Engineer: The target is NAD(P)H oxidoreductase from Escherichia coli.

Target sequence: MQSERIYLVWAHPRHDSLTAHIADAIHQRAMERKIQVTELDLYRRNFNPVMTSEDEPDWKNMDKRYSPEVHQLYSELLEHDTLVVVFPLWWYSFPAMLKGYIDRVLMNPLMILVKIIKLRWIHILS

Starting binder: GPYSEAETLALRREFAREAAGFRSFRDVRRAMERAAEISERDPEAAMQLASLIAFGADDLLPPLSDAQWRRLAPARNRVIDNFLDSLQ

A model of the two together, with the target as the first chain:
């Protein structure tokens, strides 16, 4: 199946950044192709990057309940077949906001149920 | 992708080096135009290069003006369009 639903995650503190403009252009041009896009702007969404015991992955307890934020983001992601992540690589690492998203959401056992068939990391590595 | 692993690494190192030296919008546009050319062969590699360009510009230059955005848009959109087509 071709990509029909893109979940676009991006991370930059400034909305006037080239990173932000690239994310906006992906969104706009995908819509012109009739591809549904849900955007997760980690900074403007006030995403909480801090891991807590509530959100620690428990692979031995697949019935564990996680924070409301994790469950909401999981439910949004569940509806998509393609995950595109746009971010700068600061000091040879993920921005803190994105690292938190990876830790709390992408590495969460709930993701076993997500049917993403295409994952694209759009980042700068040297 | 169509580029070998070694070719992809060489492109990424070249663009990272260029982006670390950005001094003007012209540098950004030139780099994005090169990424757009690469996007015809390897859309995913070109999208990675566009991200490197964005990092350098965001780190080293003031935000671009509306006129500069419009001048950058053709190259940027070519990279994005080829990337989106590759997902289909």
């Amino acid at each position: 199946m071709q990509s029909e639903r893109i979940y676009l995650v991006w991370a930059h503190p400034r909305h006037d950044s080239l990173t932000a403009h690239i994310a906006d252009a992906i969104h706009q041009r995908a819509m012109e192709r009739k591809i549904q896009v849900t955007e997760l702007d980690l900074y403007r969404r006030n995403f909480n990057p801090v891991m807590t015991s509530e959100d620690e992955p428990d692979w031995k307890n697949m019935d564990k309940r996680y924070s409301p934020e994790v469950h909401q983001l999981y439910s949004e992601l569940l509806e998509h077949d393609t995950l595109v992540v746009v971010f700068p690589l600061w000091w040879y690492s993920f921005p803190a906001m994105l690292k938190g998203y990876i830790d709390r959401v992408l590495m969460n056992p709930l993701m076993i149920l997500v049917k993403i068939i295409k994952l694209r990391w759009i980042h700068i590595l040297s | 992708g169509p580029y070998s692993e070694a070719e992809t690494l060489a492109l990424r190192r070249e663009f990272a080096r260029e982006a670390a030296g950005f001094r003007s919008f012209r540098d950004v546009r030139r780099a994005m135009e090169r990424a757009a050319e690469i996007s015809e062969r390897d859309p995913e590699a070109a999208m990675q290069l566009a991200s490197l360009i964005a990092f350098g510009a965001d780190d080293l230059l003031p935000p671009l003006s509306d006129a500069q955005w419009r001048r950058l848009a053709p190259a940027r959109n070519r990279v994005i369009d080829n990337f989106l087509d590759s997902l289909q």

Analyst: Every structure and outcome here comes from computed predictions of the interface, and none from a binding measurement.

Engineer: What does D85P do to the binder?

Analyst: It is expected to hurt badly. D85, in helix 4, forms a salt bridge with the target's R33, and with proline there the prediction finds no reliable placement for the binder. Proline removes the charge and also lacks the backbone NH a helix needs, so either could be responsible. The starting design remains the reference, the best so far.

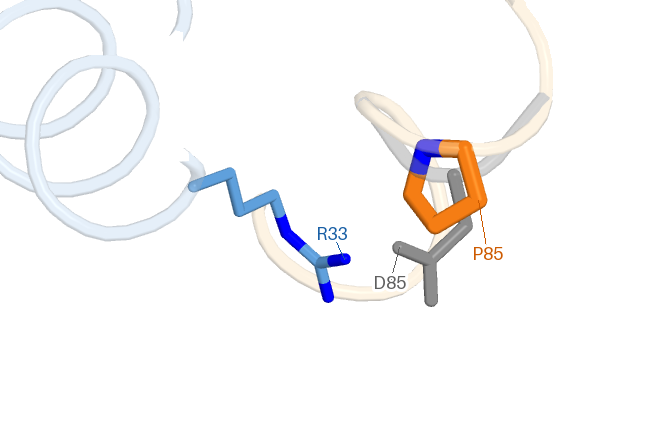
Binder substitution D85P near target R33, with the old side chain in gray, the new one in orange and target residues in blue. Only one of the repeated predictions is pictured each time, with dashes for its possible hydrogen bonds; only those that persist from model to model count as bonds in the text.

Engineer: How does Q48K fare?

Analyst: It ranks lower. Q48, in helix 3, hydrogen bonds to the backbone of target W121, whereas lysine only grazes target H123. The binder's S51 also loses its hydrogen bonds to the target backbone at F87 and I122. A neutral amide may suit this stretch of backbone better than a long, charged side chain.

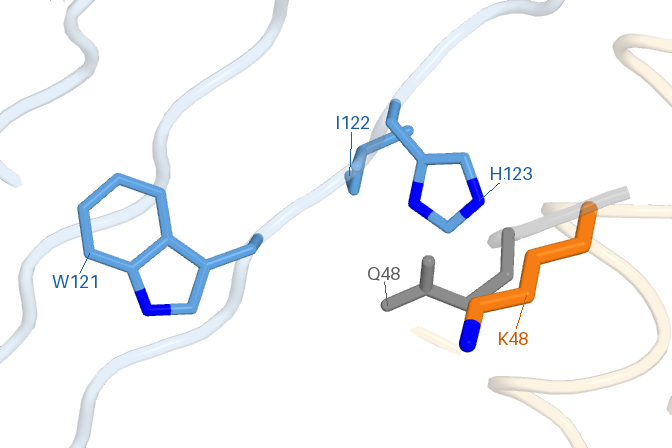
Q48K with target residues W121, I122 and H123.

Engineer: What about E44V?

Analyst: The ranking is essentially unchanged, so the reference stands. E44, in helix 3, lies against target R120 and forms a salt bridge with it, while the short, uncharged valine hardly reaches it. That charge pair appears dispensable, as does the bond from binder S51 to target F87, which also disappears.

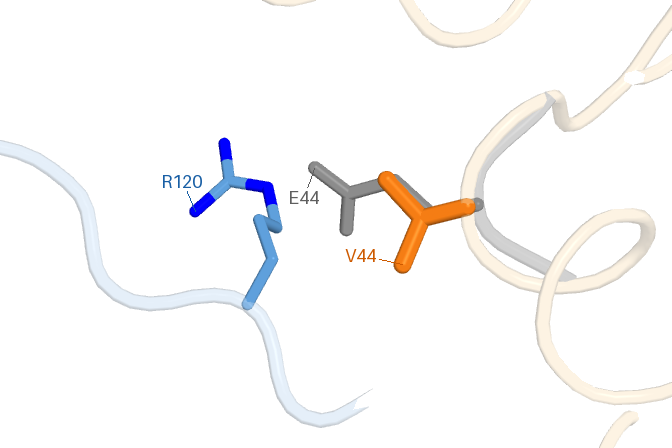
E44V with target residue R120.

Engineer: And Q48Y?

Analyst: It comes out behind in the prediction. Tyrosine gives up the bond to target W121, but rests against H123, I124 and L125 and hydrogen bonds to the backbone of H123 and L125. Meanwhile, binder S51 loses touch with target H123 and F87. The ring may gain its contacts at its neighbor's expense. Both replacements for Q48 lose the W121 bond, so glutamine stays.

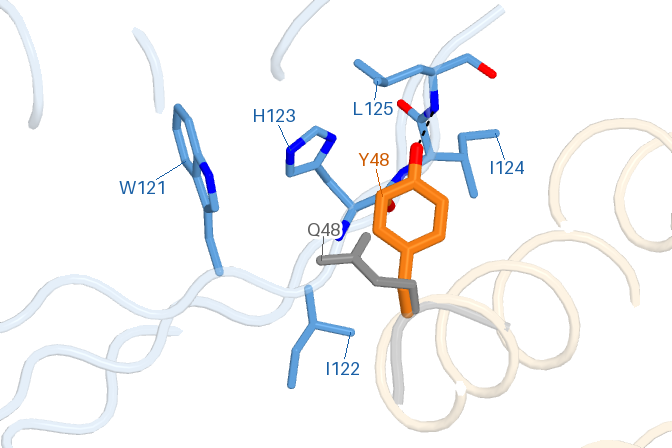
Q48Y with target residues W121 through L125.

Engineer: Where does L72V land?

Analyst: It ranks below the reference. L72, in the binder's helix 4, sits against target L18, and valine makes no consistent contact with the target. Both side chains are hydrophobic, but valine is a carbon shorter, so reach is probably what matters. Binder S51 loses both its bonds to the target backbone as well.

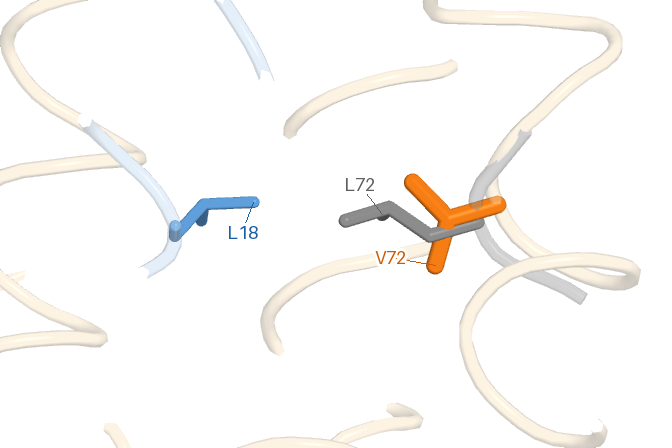
L72V with target residue L18.

Engineer: What happens with D81S?

Analyst: It ranks far lower. D81, in helix 4, lies against the target's R29 and R33 and forms salt bridges with both. With serine, no dependable pose emerges. A small neutral hydroxyl cannot balance two arginines, which suggests that negative charge matters much more here than at binder position 44.

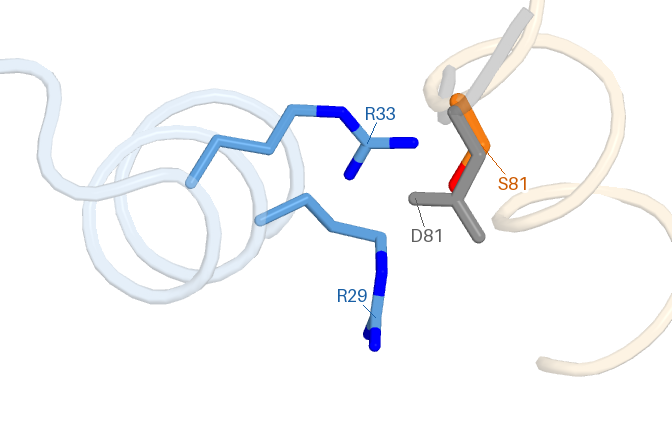
D81S with target residues R29 and R33.

Engineer: How does L84F compare?

Analyst: It is expected to hurt. L84, in helix 4, nestles against target R29, A30 and R33. Phenylalanine keeps those partners and adds I6, I26 and I35. However, binder D81 stops packing against the arginines, and binder F83 loses target I122. The larger ring may push its neighbors out of place.

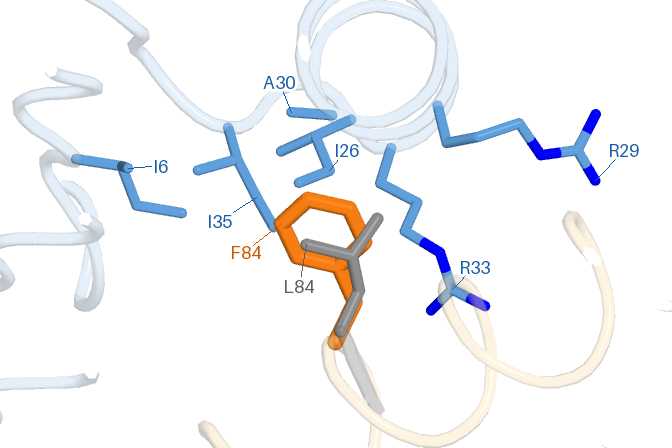
L84F with target residues I6, I26, R29, A30, R33 and I35.

Engineer: What does the prediction make of F55W?

Analyst: It comes out about level and is not adopted. F55, in helix 3, covers a hydrophobic patch of target P88, L89, W90 and I124, of which the bulkier tryptophan keeps only I124. Binder S51 loses both bonds to the target backbone too. The contacts don't explain why this costs so little, and they caution against blaming other setbacks on S51 alone.

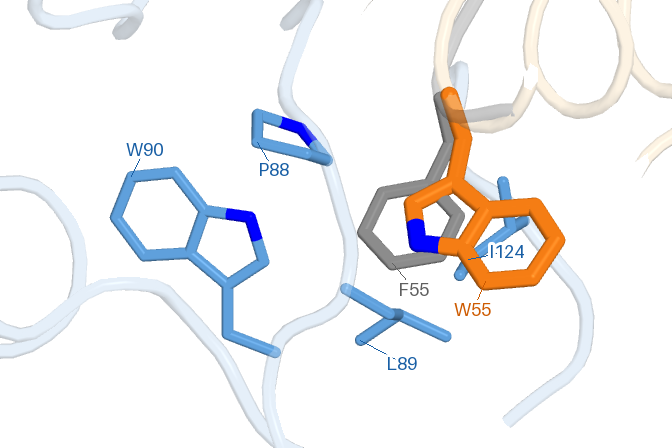
F55W with target residues P88, L89, W90 and I124.

Engineer: And D58Y?

Analyst: It falls far behind in the prediction. D58, in helix 3, rests on target S17 and L18 and hydrogen bonds to the backbone of L18 and T19 and to the T19 side chain. Its own backbone bonds to target R14. A compact carboxylate suits such a cluster of hydrogen bond donors. Tyrosine probably cannot fit or replace those bonds, and the variant has no trustworthy pose.

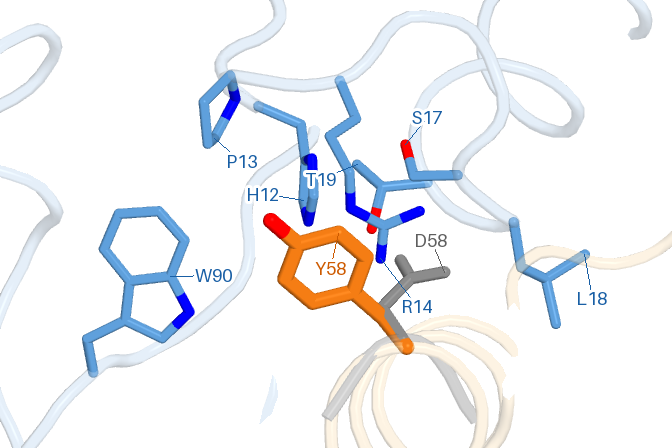
D58Y laid onto the earlier design's pose, with target residues including R14, S17, L18 and T19.

Engineer: What comes of W69H?

Analyst: It ranks far higher and becomes the reference. W69, in helix 4, leans on target L18 and H21 and hydrogen bonds to H21. Histidine keeps only the packing against H21, and binder R76 slips off target A25. A smaller ring may sit more comfortably here, but the contacts alone don't account for the gain.

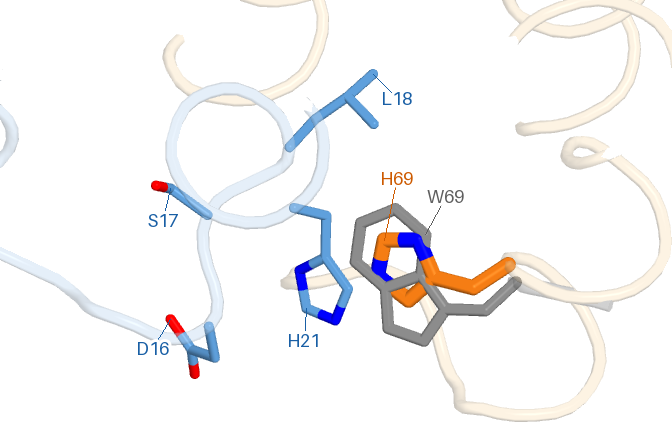
W69H with target residues D16, S17, L18 and H21.

Engineer: With H69 in place, what does A54F do?

Analyst: It is expected to hurt a great deal. A54, in helix 3, touches target L18, and phenylalanine extends to H21 and I22 as well. But binder D58 loses its backbone hydrogen bond and a salt bridge to target R14, and binder S51 no longer packs against I122. The ring likely acts as a wedge where only a small side chain fits.

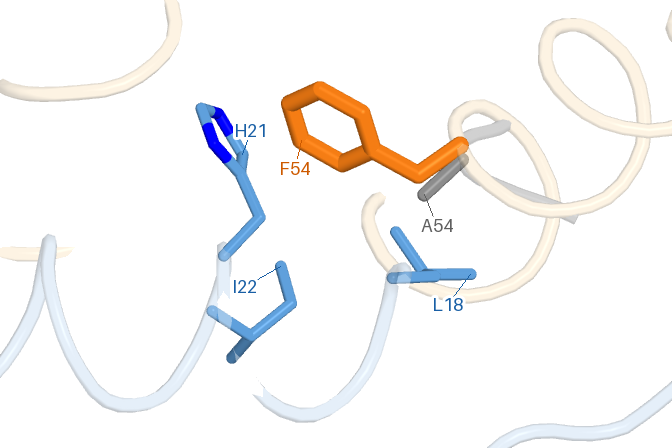
A54F with target residues L18, H21 and I22, the old binder laid onto the new pose.

Engineer: How about I80M?

Analyst: It ranks lower than the reference. I80, in helix 4, sits against A25, I26 and R29 on a target helix. Methionine keeps I26 and picks up I22 but loses the other two. Binder Q48 gains contacts along target W121 to H123, evidently without compensating. A compact, branched side chain may fit this surface better than a long, flexible one.

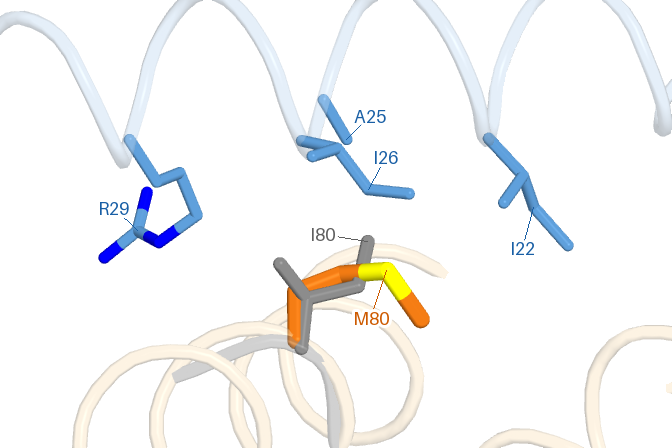
I80M with target residues I22, A25, I26 and R29.

Engineer: Does L52I change anything?

Analyst: The prediction calls it about even, so leucine stays. In the current reference, L52 in helix 3 has no lasting contact with the target. Isoleucine reaches target I124, and binder R76 regains target A25. The position seems peripheral enough to accept either hydrophobic shape.

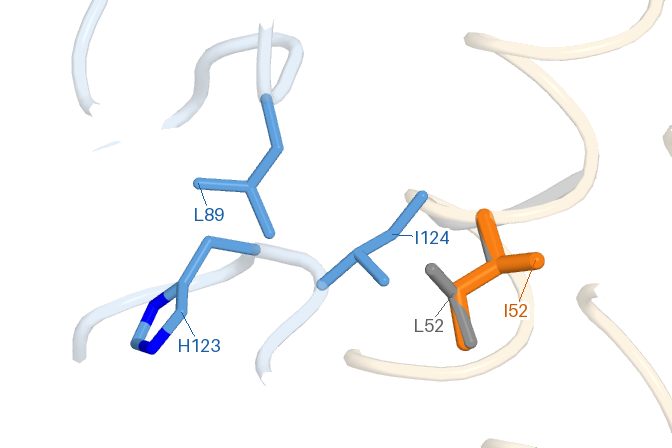
L52I with target residues L89, H123 and I124.

Engineer: What about I80V?

Analyst: It comes out ahead and is carried forward with H69 as the new reference. Valine keeps isoleucine's partners, target A25, I26 and R29, with one carbon fewer. Binder R76 regains target A25, though that also happens with L52I to no benefit. Taken with the methionine trial, this suggests that a shorter branched side chain lets the two helices settle together.

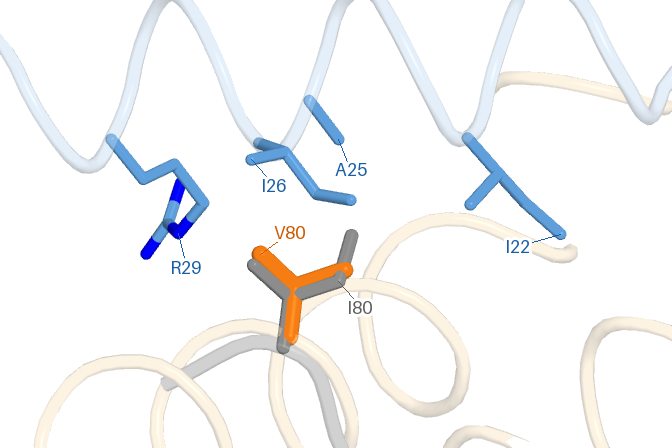
I80V with target residues I22, A25, I26 and R29.

Engineer: How does D58L fare on that background?

Analyst: It ranks far lower. Leucine loses the aspartate's hydrogen bonds to target R14, L18 and T19 and its salt bridge with R14, touching only H12. Contacts shift elsewhere too: binder P63 leaves target D16, and binder M32 meets target L18. Leucine is much closer to aspartate in size than tyrosine is, so the two trials together suggest the site needs the carboxylate's chemistry.

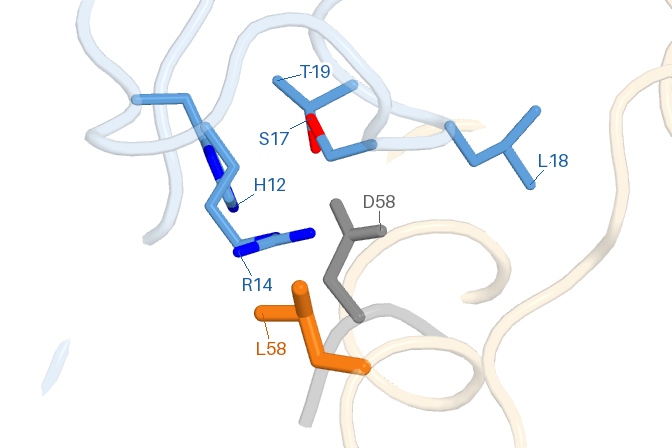
D58L with target residues H12, R14, S17, L18 and T19.

Engineer: And H69D?

Analyst: It is expected to hurt. In this reference, binder H69 rests against both L18 and H21 of the target. Aspartate hydrogen bonds to H21 but loses L18, and binder S51 again loses its bonds to the target backbone. Tryptophan also bonds to H21, yet histidine outranks both. A modest ring may therefore matter more than that bond, and smaller size alone is not enough.

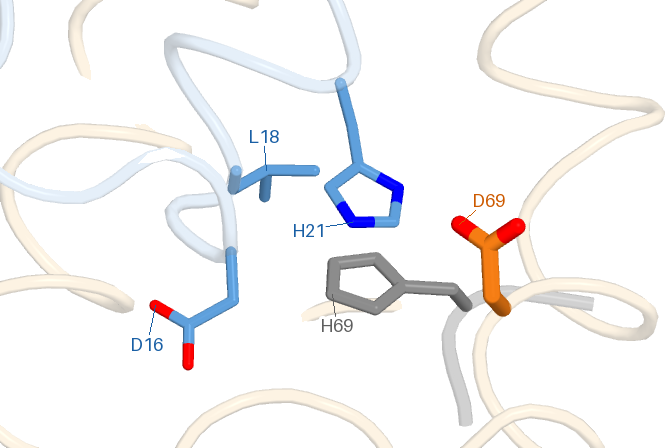
H69D with target residues D16, L18 and H21.

Engineer: Which design is best overall?

Analyst: The one carrying W69H/I80V, which ranks far above the start and has a confidently predicted interface.

Its sequence: GPYSEAETLALRREFAREAAGFRSFRDVRRAMERAAEISERDPEAAMQLASLIAFGADDLLPPLSDAQHRRLAPARNRVVDNFLDSLQ

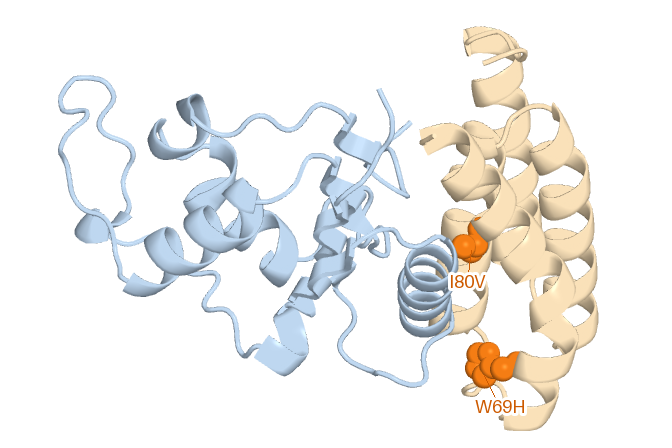
The whole final complex, with the target in pale blue, the binder in pale orange and the side chains that differ from the start as orange spheres.

Engineer: So what does this target want from a binder?

Analyst: The predictions favor two acidic anchors. Binder D58 engages the target's R14, L18 and T19, while D81, joined by D85, meets the arginine patch of R29 and R33. The salt bridge from binder E44 to target R120 looks optional.

Between the anchors, they favor closely sized side chains along the target helix from L18 to R33: a small alanine at binder position 54, histidine at 69, a leucine long enough to reach at 72, valine at 80 and leucine at 84. Glutamine is preferred to lysine or tyrosine at 48, although its bond to target W121 is absent from the final model. Positions 52 and 55 tolerate the similar hydrophobic residues tried. Binder S51, F83 and L87 also contact the target, but no trial tests them directly.

The changes to avoid are removing the carboxylate at 58 or 81, placing proline at 85, and adding bulk at 54 or 84. In these predictions, a side chain that touches more of the target often ranks lower when its neighbors lose their own contacts.